The target is the killer suppression protein HigA from Streptomycetaceae.

Target sequence: MDVWYADRKLRKICESEKDLRRTYGAPLAGKVGQRLRALEAAETLEDMRPPALGRCHELTGDREGCLSLHLNANWRLIFSPTEFAEDEQGGLDWSSVTSVTIEGIEDYH

Starting binder sequence: EYEEMEAVLDRMPPEERAELRRYIALYRRYGPDTPEGRRADQEAMLVYTRFLLEQRKAERRRRARQRQ

Computed backbone of the complex, before any changes:
């Protein structure tokens, strides 16, 4: 899929293995890198459903419209579909998503 | 994550299966707190992710041909 970033600082960090390691430490940076490569390699968001790594799922409440990829026990990669269609039940049609925007890398405690 | 990787080993081509098994074994030997263990973890995830995405891509191609 096409992968976009919510802001330039986030893009700069995520596009640099060195900056990822400096910002998050080597173990977490490795997970972030794998998740980003998986998103880039996927044809649509449907490819990210389990058993793909990261337990990809939609968020609710204050983060409705976003999705989460698990990085470790506490940390998540938060992203949103850049463009999408609805399914017959009015939910997100994952197979319609060919572009995503990375919103953040967050400690979810 | 390793539970998902191990579940697909029997479905992988022999060369990819052997590769994934080697990286899982290296990770278990060295652990997450060493450079060797972290590299093995990254390589295992890469092998697994490529296999899964290629399987899903092939399934989409088969479905598209059946509609023609």
């Amino acid at each position: 899929m096409d992968v976009w970033y919510a802001d330039r600082k986030l893009r700069k960090i995520c596009e640099s293995e060195k900056d990822l390691r400096r910002t998050y430490g080597a173990p977490l940076a490795g997970k972030v890198g794998q998740r980003l490569r998986a998103l880039e390699a996927a044809e649509t968001l449907e490819d990210m459903r389990p058993p793909a790594l990261g337990r990809c799922h939609e968020l609710t409440g204050d983060r409705e419209g976003c999705l989460s990829l698990h990085l470790n026990a506490n940390w998540r990669l938060i992203f949103s579909p850049t463009e999408f269609a609805e399914d017959e039940q009015g939910g997100l049609d994952w197979s319609s998503v060919t572009s995503v925007t990375i919103e953040g890398i967050e400690d979810y405690h | 994550e390793y539970e998902e990787m191990e579940a697909v080993l029997d479905r992988m081509p022999p060369e990819e299966r052997a590769e994934l098994r080697r990286y899982i074994a290296l990770y278990r030997r060295y652990g997450p707190d060493t450079p060797e263990g972290r590299r093995a973890d990254q390589e295992a995830m890469l092998v697994y992710t490529r296999f899964l995405l290629e399987q899903r891509k092939a399934e989409r191609r088969r479905r598209a041909r059946q509609r023609q």

All structures and binding outcomes described here were computed, and none was measured in an experiment.

## Design 1: R62Q

The starting binder served as the first template. Its R62, on helix 3, had no lasting contact with the target, and the swap R62Q left predicted affinity essentially unchanged. The glutamine found no partner either, which probably explains the indifference. The template kept its arginine.

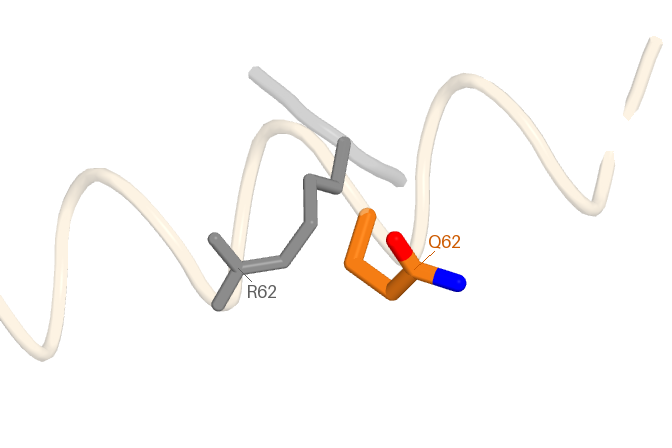
R62Q, with the old side chain in gray and the new one in orange; target residues, blue in the close-ups, are too distant to appear here. Here and below, any dashes link polar atoms that lie close in one sampled model; only those that persist from model to model count as bonds in the text.

## Design 2: R38Q and L53R

Two swaps came together on helix 3: R38Q, where the arginine lay against target A26 and P27, and L53R, where the leucine rested on target A41 and D47. Predicted affinity decreased, and the binder could not be placed reliably. Putting a long, charged side chain into the leucine's packing site may have been costly, but so may losing R38, and the pair was not separated.

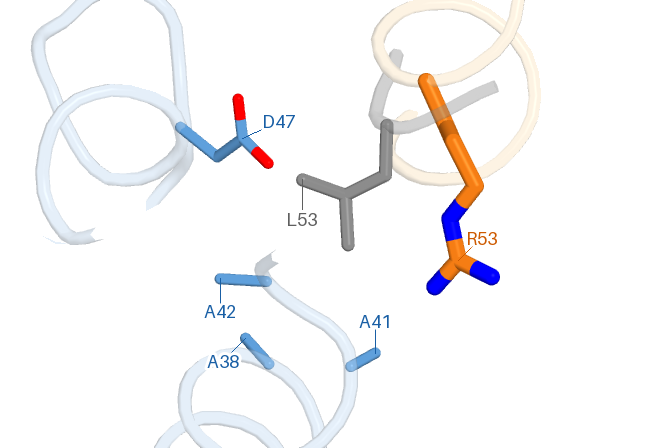
The binder's L53R swap beside target A38, A41, A42 and D47.

## Design 3: L52Y and R60Y

L52Y replaced a leucine that sat against target P51 and A52, while R60Y replaced an arginine that formed salt bridges with target E43 and D47. The result was a large decrease in predicted affinity, with no dependable bound structure. Tyrosine is bulkier than leucine and lacks arginine's charge, so either swap could have been responsible.

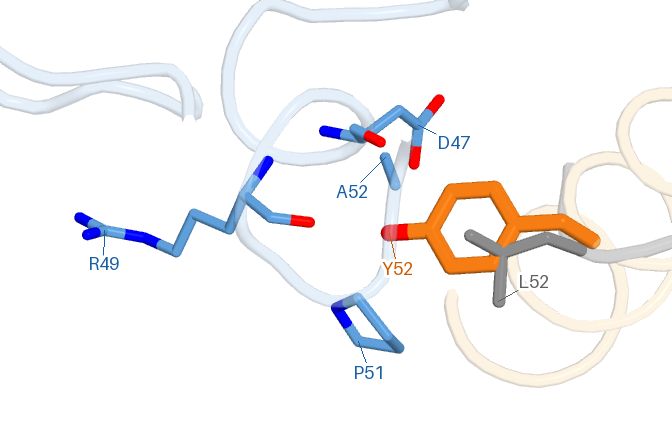
L52Y laid onto the template's pose, with target D47, R49, P51 and A52.

## Design 4: L53S

Binder L53, the leucine against target A41 and D47, was now changed alone, to serine. Predicted affinity decreased sharply. No trustworthy pose emerged, but a small polar side chain would be expected to leave bare the surface that leucine had covered. That reading also fits design 2, where the same position lost its nonpolar character.

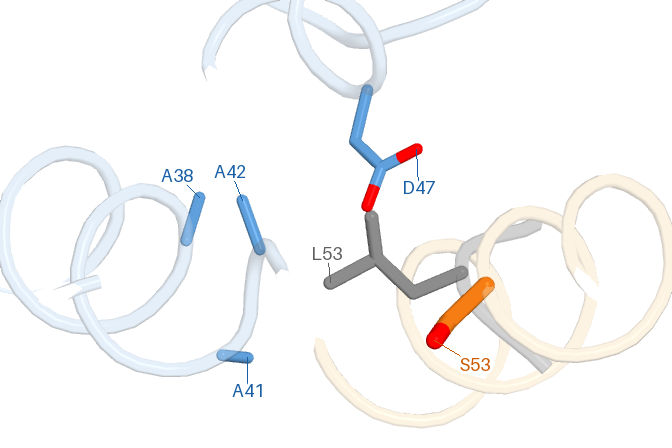
The binder's L53S swap near target A38, A41, A42 and D47.

## Design 5: E4V and D41Q

E4V altered a helix 1 glutamate that only grazed target P51 and L53, and D41Q altered the helix 3 aspartate paired with target K31. Together they greatly decreased predicted affinity and left the binder's placement uncertain. Loss of the salt bridge is the more obvious suspect, since glutamine is neutral, although a contribution from the valine cannot be excluded.

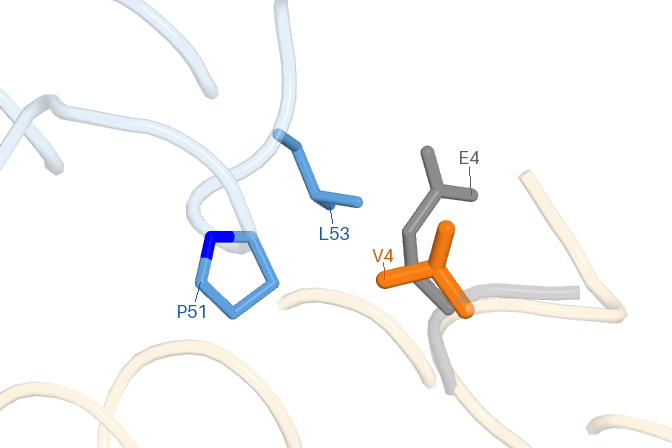
E4V superimposed on the template's pose, next to target P51 and L53.

## Design 6: L52F

The single swap L52F put an aromatic ring in place of the leucine touching target P51 and A52. A decrease in predicted affinity followed, and the complex was too uncertain to read contacts from. Phenylalanine is also hydrophobic, so the problem was probably size or shape. This target loop seems to suit a compact, branched side chain, consistent with the tyrosine in design 3.

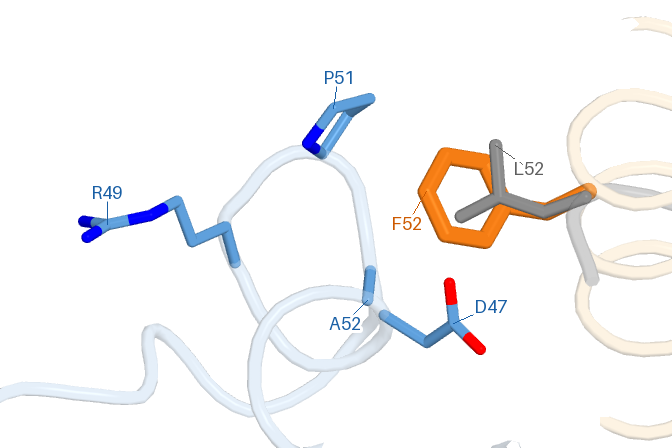
L52F alongside target D47, R49, P51 and A52.

## Design 7: R60K

R60K kept the positive charge at the position that bridged target E43 and D47. Predicted affinity decreased by a wide margin, and no convincing binding mode remained. Charge alone was apparently insufficient. Arginine reaches farther than lysine, and its flat guanidinium group can share hydrogen bonds between neighbouring carboxylates, which may be what this acidic patch requires.

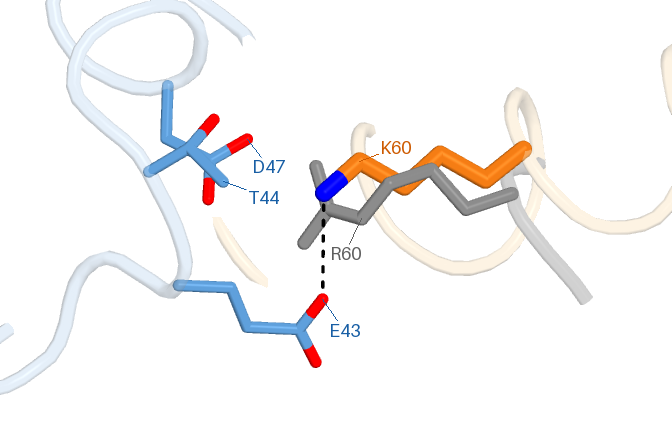
R60K with target E43, T44 and D47.

## Design 8: F51W

F51W enlarged an aromatic residue on helix 3 that had no persistent contact with the target. Predicted affinity increased, and this design became the template. The tryptophan did not engage the target either, so the contacts do not explain the gain. An effect on the binder's own packing is possible, but that is conjecture.

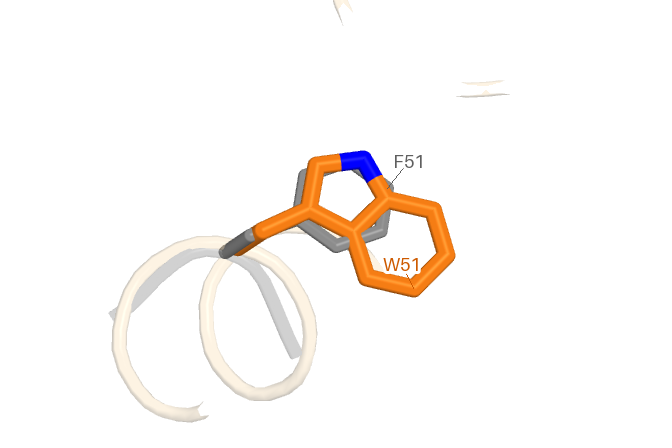
F51W, with no target residue near enough to be drawn.

## Design 9: M45Y and L46E

On the template carrying W51, M45Y replaced a methionine lying across target K31, Q34 and L53, and L46E replaced a leucine touching target R37. This combination decreased predicted affinity and was not kept.

Binder Y45 hydrogen-bonded to the backbone of target Q34 and leaned on target Q34, A38 and L53, while binder E46 had no regular partner. Elsewhere, binder E4 settled against target L53. Target Q34 gained a hydrogen bond from binder D41 and contact with binder Q42, but lost its hydrogen bond to binder T49. The ring's bulk, the new charge or both may have outweighed the added contacts.

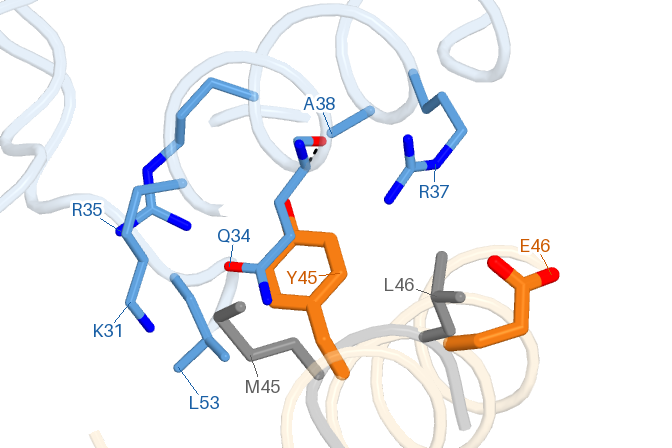
M45Y and L46E among target K31, Q34, R35, R37, A38 and L53.

## Design 10: D41N

D41N exchanged the aspartate that formed a salt bridge with target K31 for its neutral counterpart. Predicted affinity decreased. The asparagine made only glancing contact with the lysine. Because the two side chains are almost the same size and shape, the comparison suggests that the negative charge itself mattered.

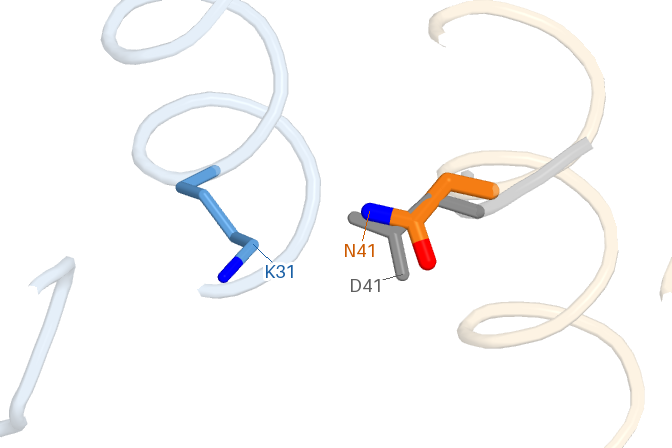
D41N facing target K31.

## Design 11: M45T

M45T shortened the binder side chain that spanned target K31, Q34 and L53. It produced a large increase in predicted affinity, and T45 joined W51 in the template.

The threonine still touched target Q34 and L53 but no longer reached K31. Around it, binder D41 gained a hydrogen bond to target Q34, and binder Q42 came against that glutamine and hydrogen-bonded to target R37. Binder T49 lost its hydrogen bond to target Q34. A short, branched residue plausibly let the two helices seat better. Several of the same shifts had accompanied the loss in design 9, so they are unlikely to be the whole explanation.

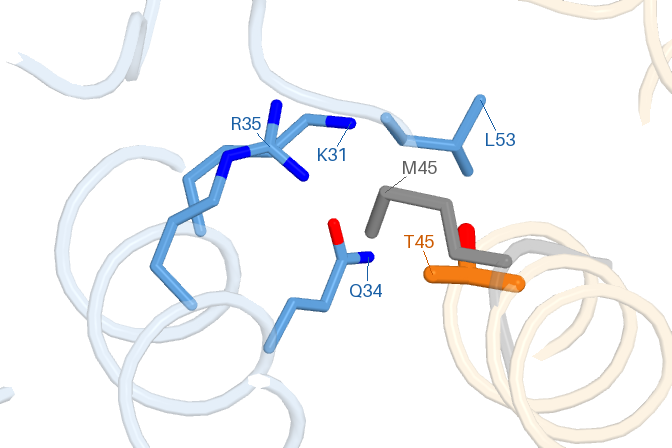
M45T with target K31, Q34, R35 and L53.

## Design 12: Y48M

Binder Y48 hydrogen-bonded to the backbone of target P51 and rested against target L53. With the swap Y48M, predicted affinity decreased steeply, and the binder had no well-defined position. Methionine offers neither a hydroxyl nor a rigid ring. Either loss could have loosened the hold on this loop, and the swap does not distinguish between them.

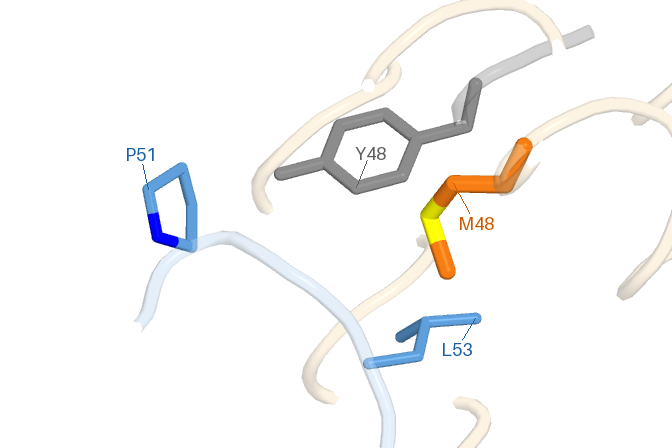
Y48M beside target P51 and L53.

## Design 13: R62Q

R62Q was tried again, now on the template containing T45 and W51, where the arginine still made no sustained contact with the target. Predicted affinity stayed about level, and the swap was not retained. Q62 likewise stayed out of the interface, supporting the view that this position contributed little.

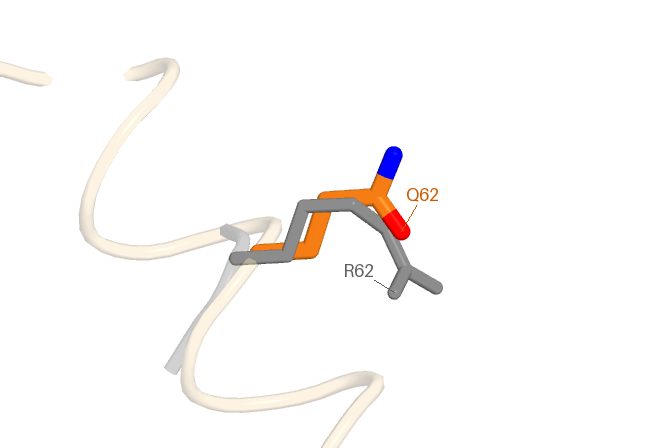
R62Q, with no target residue within drawing distance.

## Design 14: Q42S and T45V

Q42S shortened a glutamine that touched target G30 and Q34 and hydrogen-bonded to target R37 and the G30 backbone. T45V put a methyl in place of the hydroxyl on the threonine against target Q34 and L53. The pair increased predicted affinity, and both swaps entered the template.

Binder S42 traded the glutamine's contacts for a hydrogen bond to target Q34, while V45 kept the threonine's partners. Valine may better match the target leucine, and serine may fit more easily between the helices, but neither swap was tested alone.

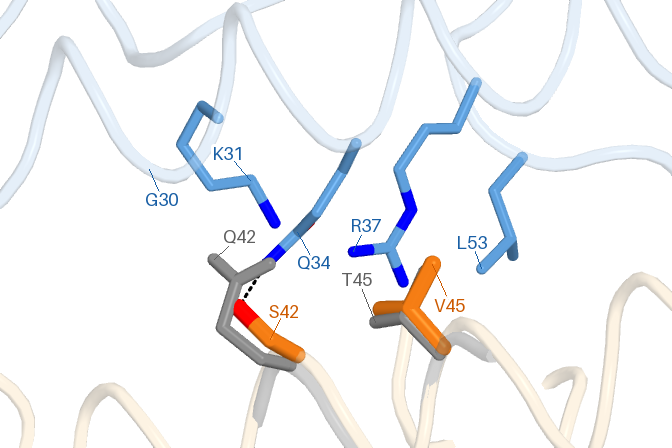
Q42S and T45V opposite target G30, K31, Q34, R37 and L53.

## Design 15: L46E

L46E was made by itself on the new template, in which the leucine had no stable target contact. A large decrease in predicted affinity resulted. The glutamate formed a salt bridge with target R37 and both touched and hydrogen-bonded to target Q34, but the binder sat in a different pose. Those attractive local contacts probably came at the expense of the overall fit. The same swap had also been part of the weaker design 9, where it found no partner, so losing the leucine may carry its own cost.

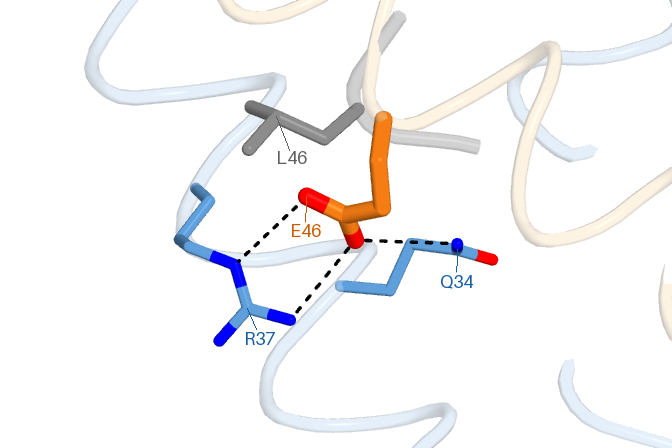
L46E with target Q34 and R37.

## Design 16: E1R and D41Q

E1R reversed the charge of the binder's first residue, which formed salt bridges with target K31 and R35 and touched target L53. D41Q neutralized the aspartate that paired with target K31 and hydrogen-bonded to target Q34. Predicted affinity decreased greatly, leaving no reliable complex to inspect. Removing both acids and bringing an arginine toward a basic patch probably spoiled the charge match, though each swap's share is unknown.

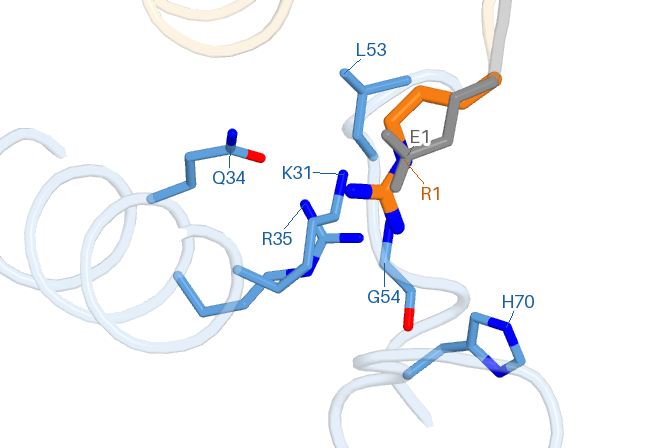
E1R laid onto the template's pose, near target K31, Q34, R35, L53, G54 and H70.

## Design 17: D41A

D41A cut the binder's aspartate back to a methyl group at the site where it engaged target K31 and Q34. There was a large decrease in predicted affinity, and the binding geometry became uncertain. Alanine can make neither the salt bridge nor the side-chain hydrogen bond. Every design that replaced D41 fared worse, which points to a need for the carboxylate.

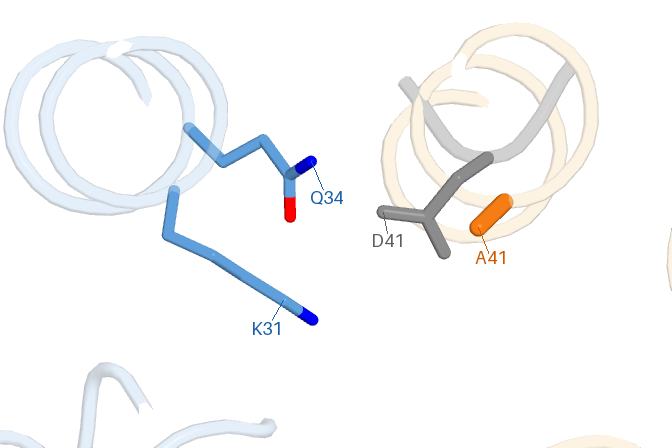
D41A next to target K31 and Q34.

## The final template

Design 14 was the best overall. It carried Q42S, M45V (by way of threonine) and F51W, and its predicted affinity was far above that of the starting binder, with a confidently modelled interface.

Final binder sequence: EYEEMEAVLDRMPPEERAELRRYIALYRRYGPDTPEGRRADSEAVLVYTRWLLEQRKAERRRRARQRQ

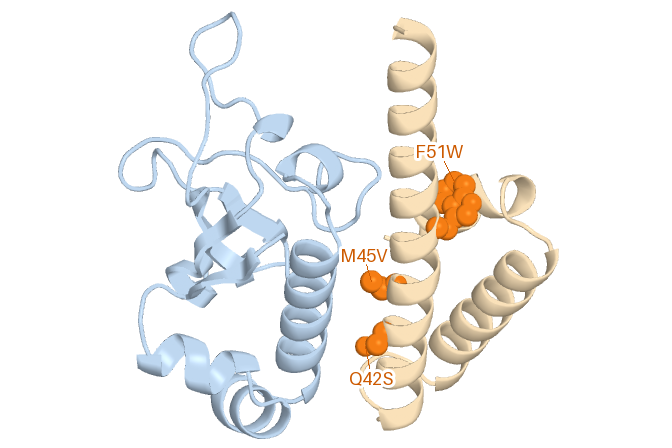
The final complex, with the target in pale blue, the binder in pale orange and the side chains that differ from the start as orange spheres.

The predictions favored a binder that laid helix 3 across the target with matching charges at either end of the site. Acidic residues at binder positions 1 and 41 met target K31, with E1 also reaching target R35. At the other end, binder R60 bridged target E43 and D47, and lysine was a poor substitute. Binder R56 hydrogen-bonded to the backbone of target D47, R49 and P50, though it was never varied.

Between these charged regions, the predictions favored tyrosine at binder position 48 and leucine at 52 against the target loop from P51 to L53, and leucine at binder position 53 against target A41, A42 and D47. Facing target Q34, small residues did best: a short, branched side chain at binder position 45, with valine there and serine at 42 the best combination tried. Tryptophan was preferred at binder position 51 for reasons the contacts did not reveal.

On this computed evidence, the changes to avoid in the binder are neutralizing D41, replacing Y48 or R60, putting an aromatic ring at 52 or a polar residue at 53, and introducing glutamate at 46, even when it appears to gain a salt bridge.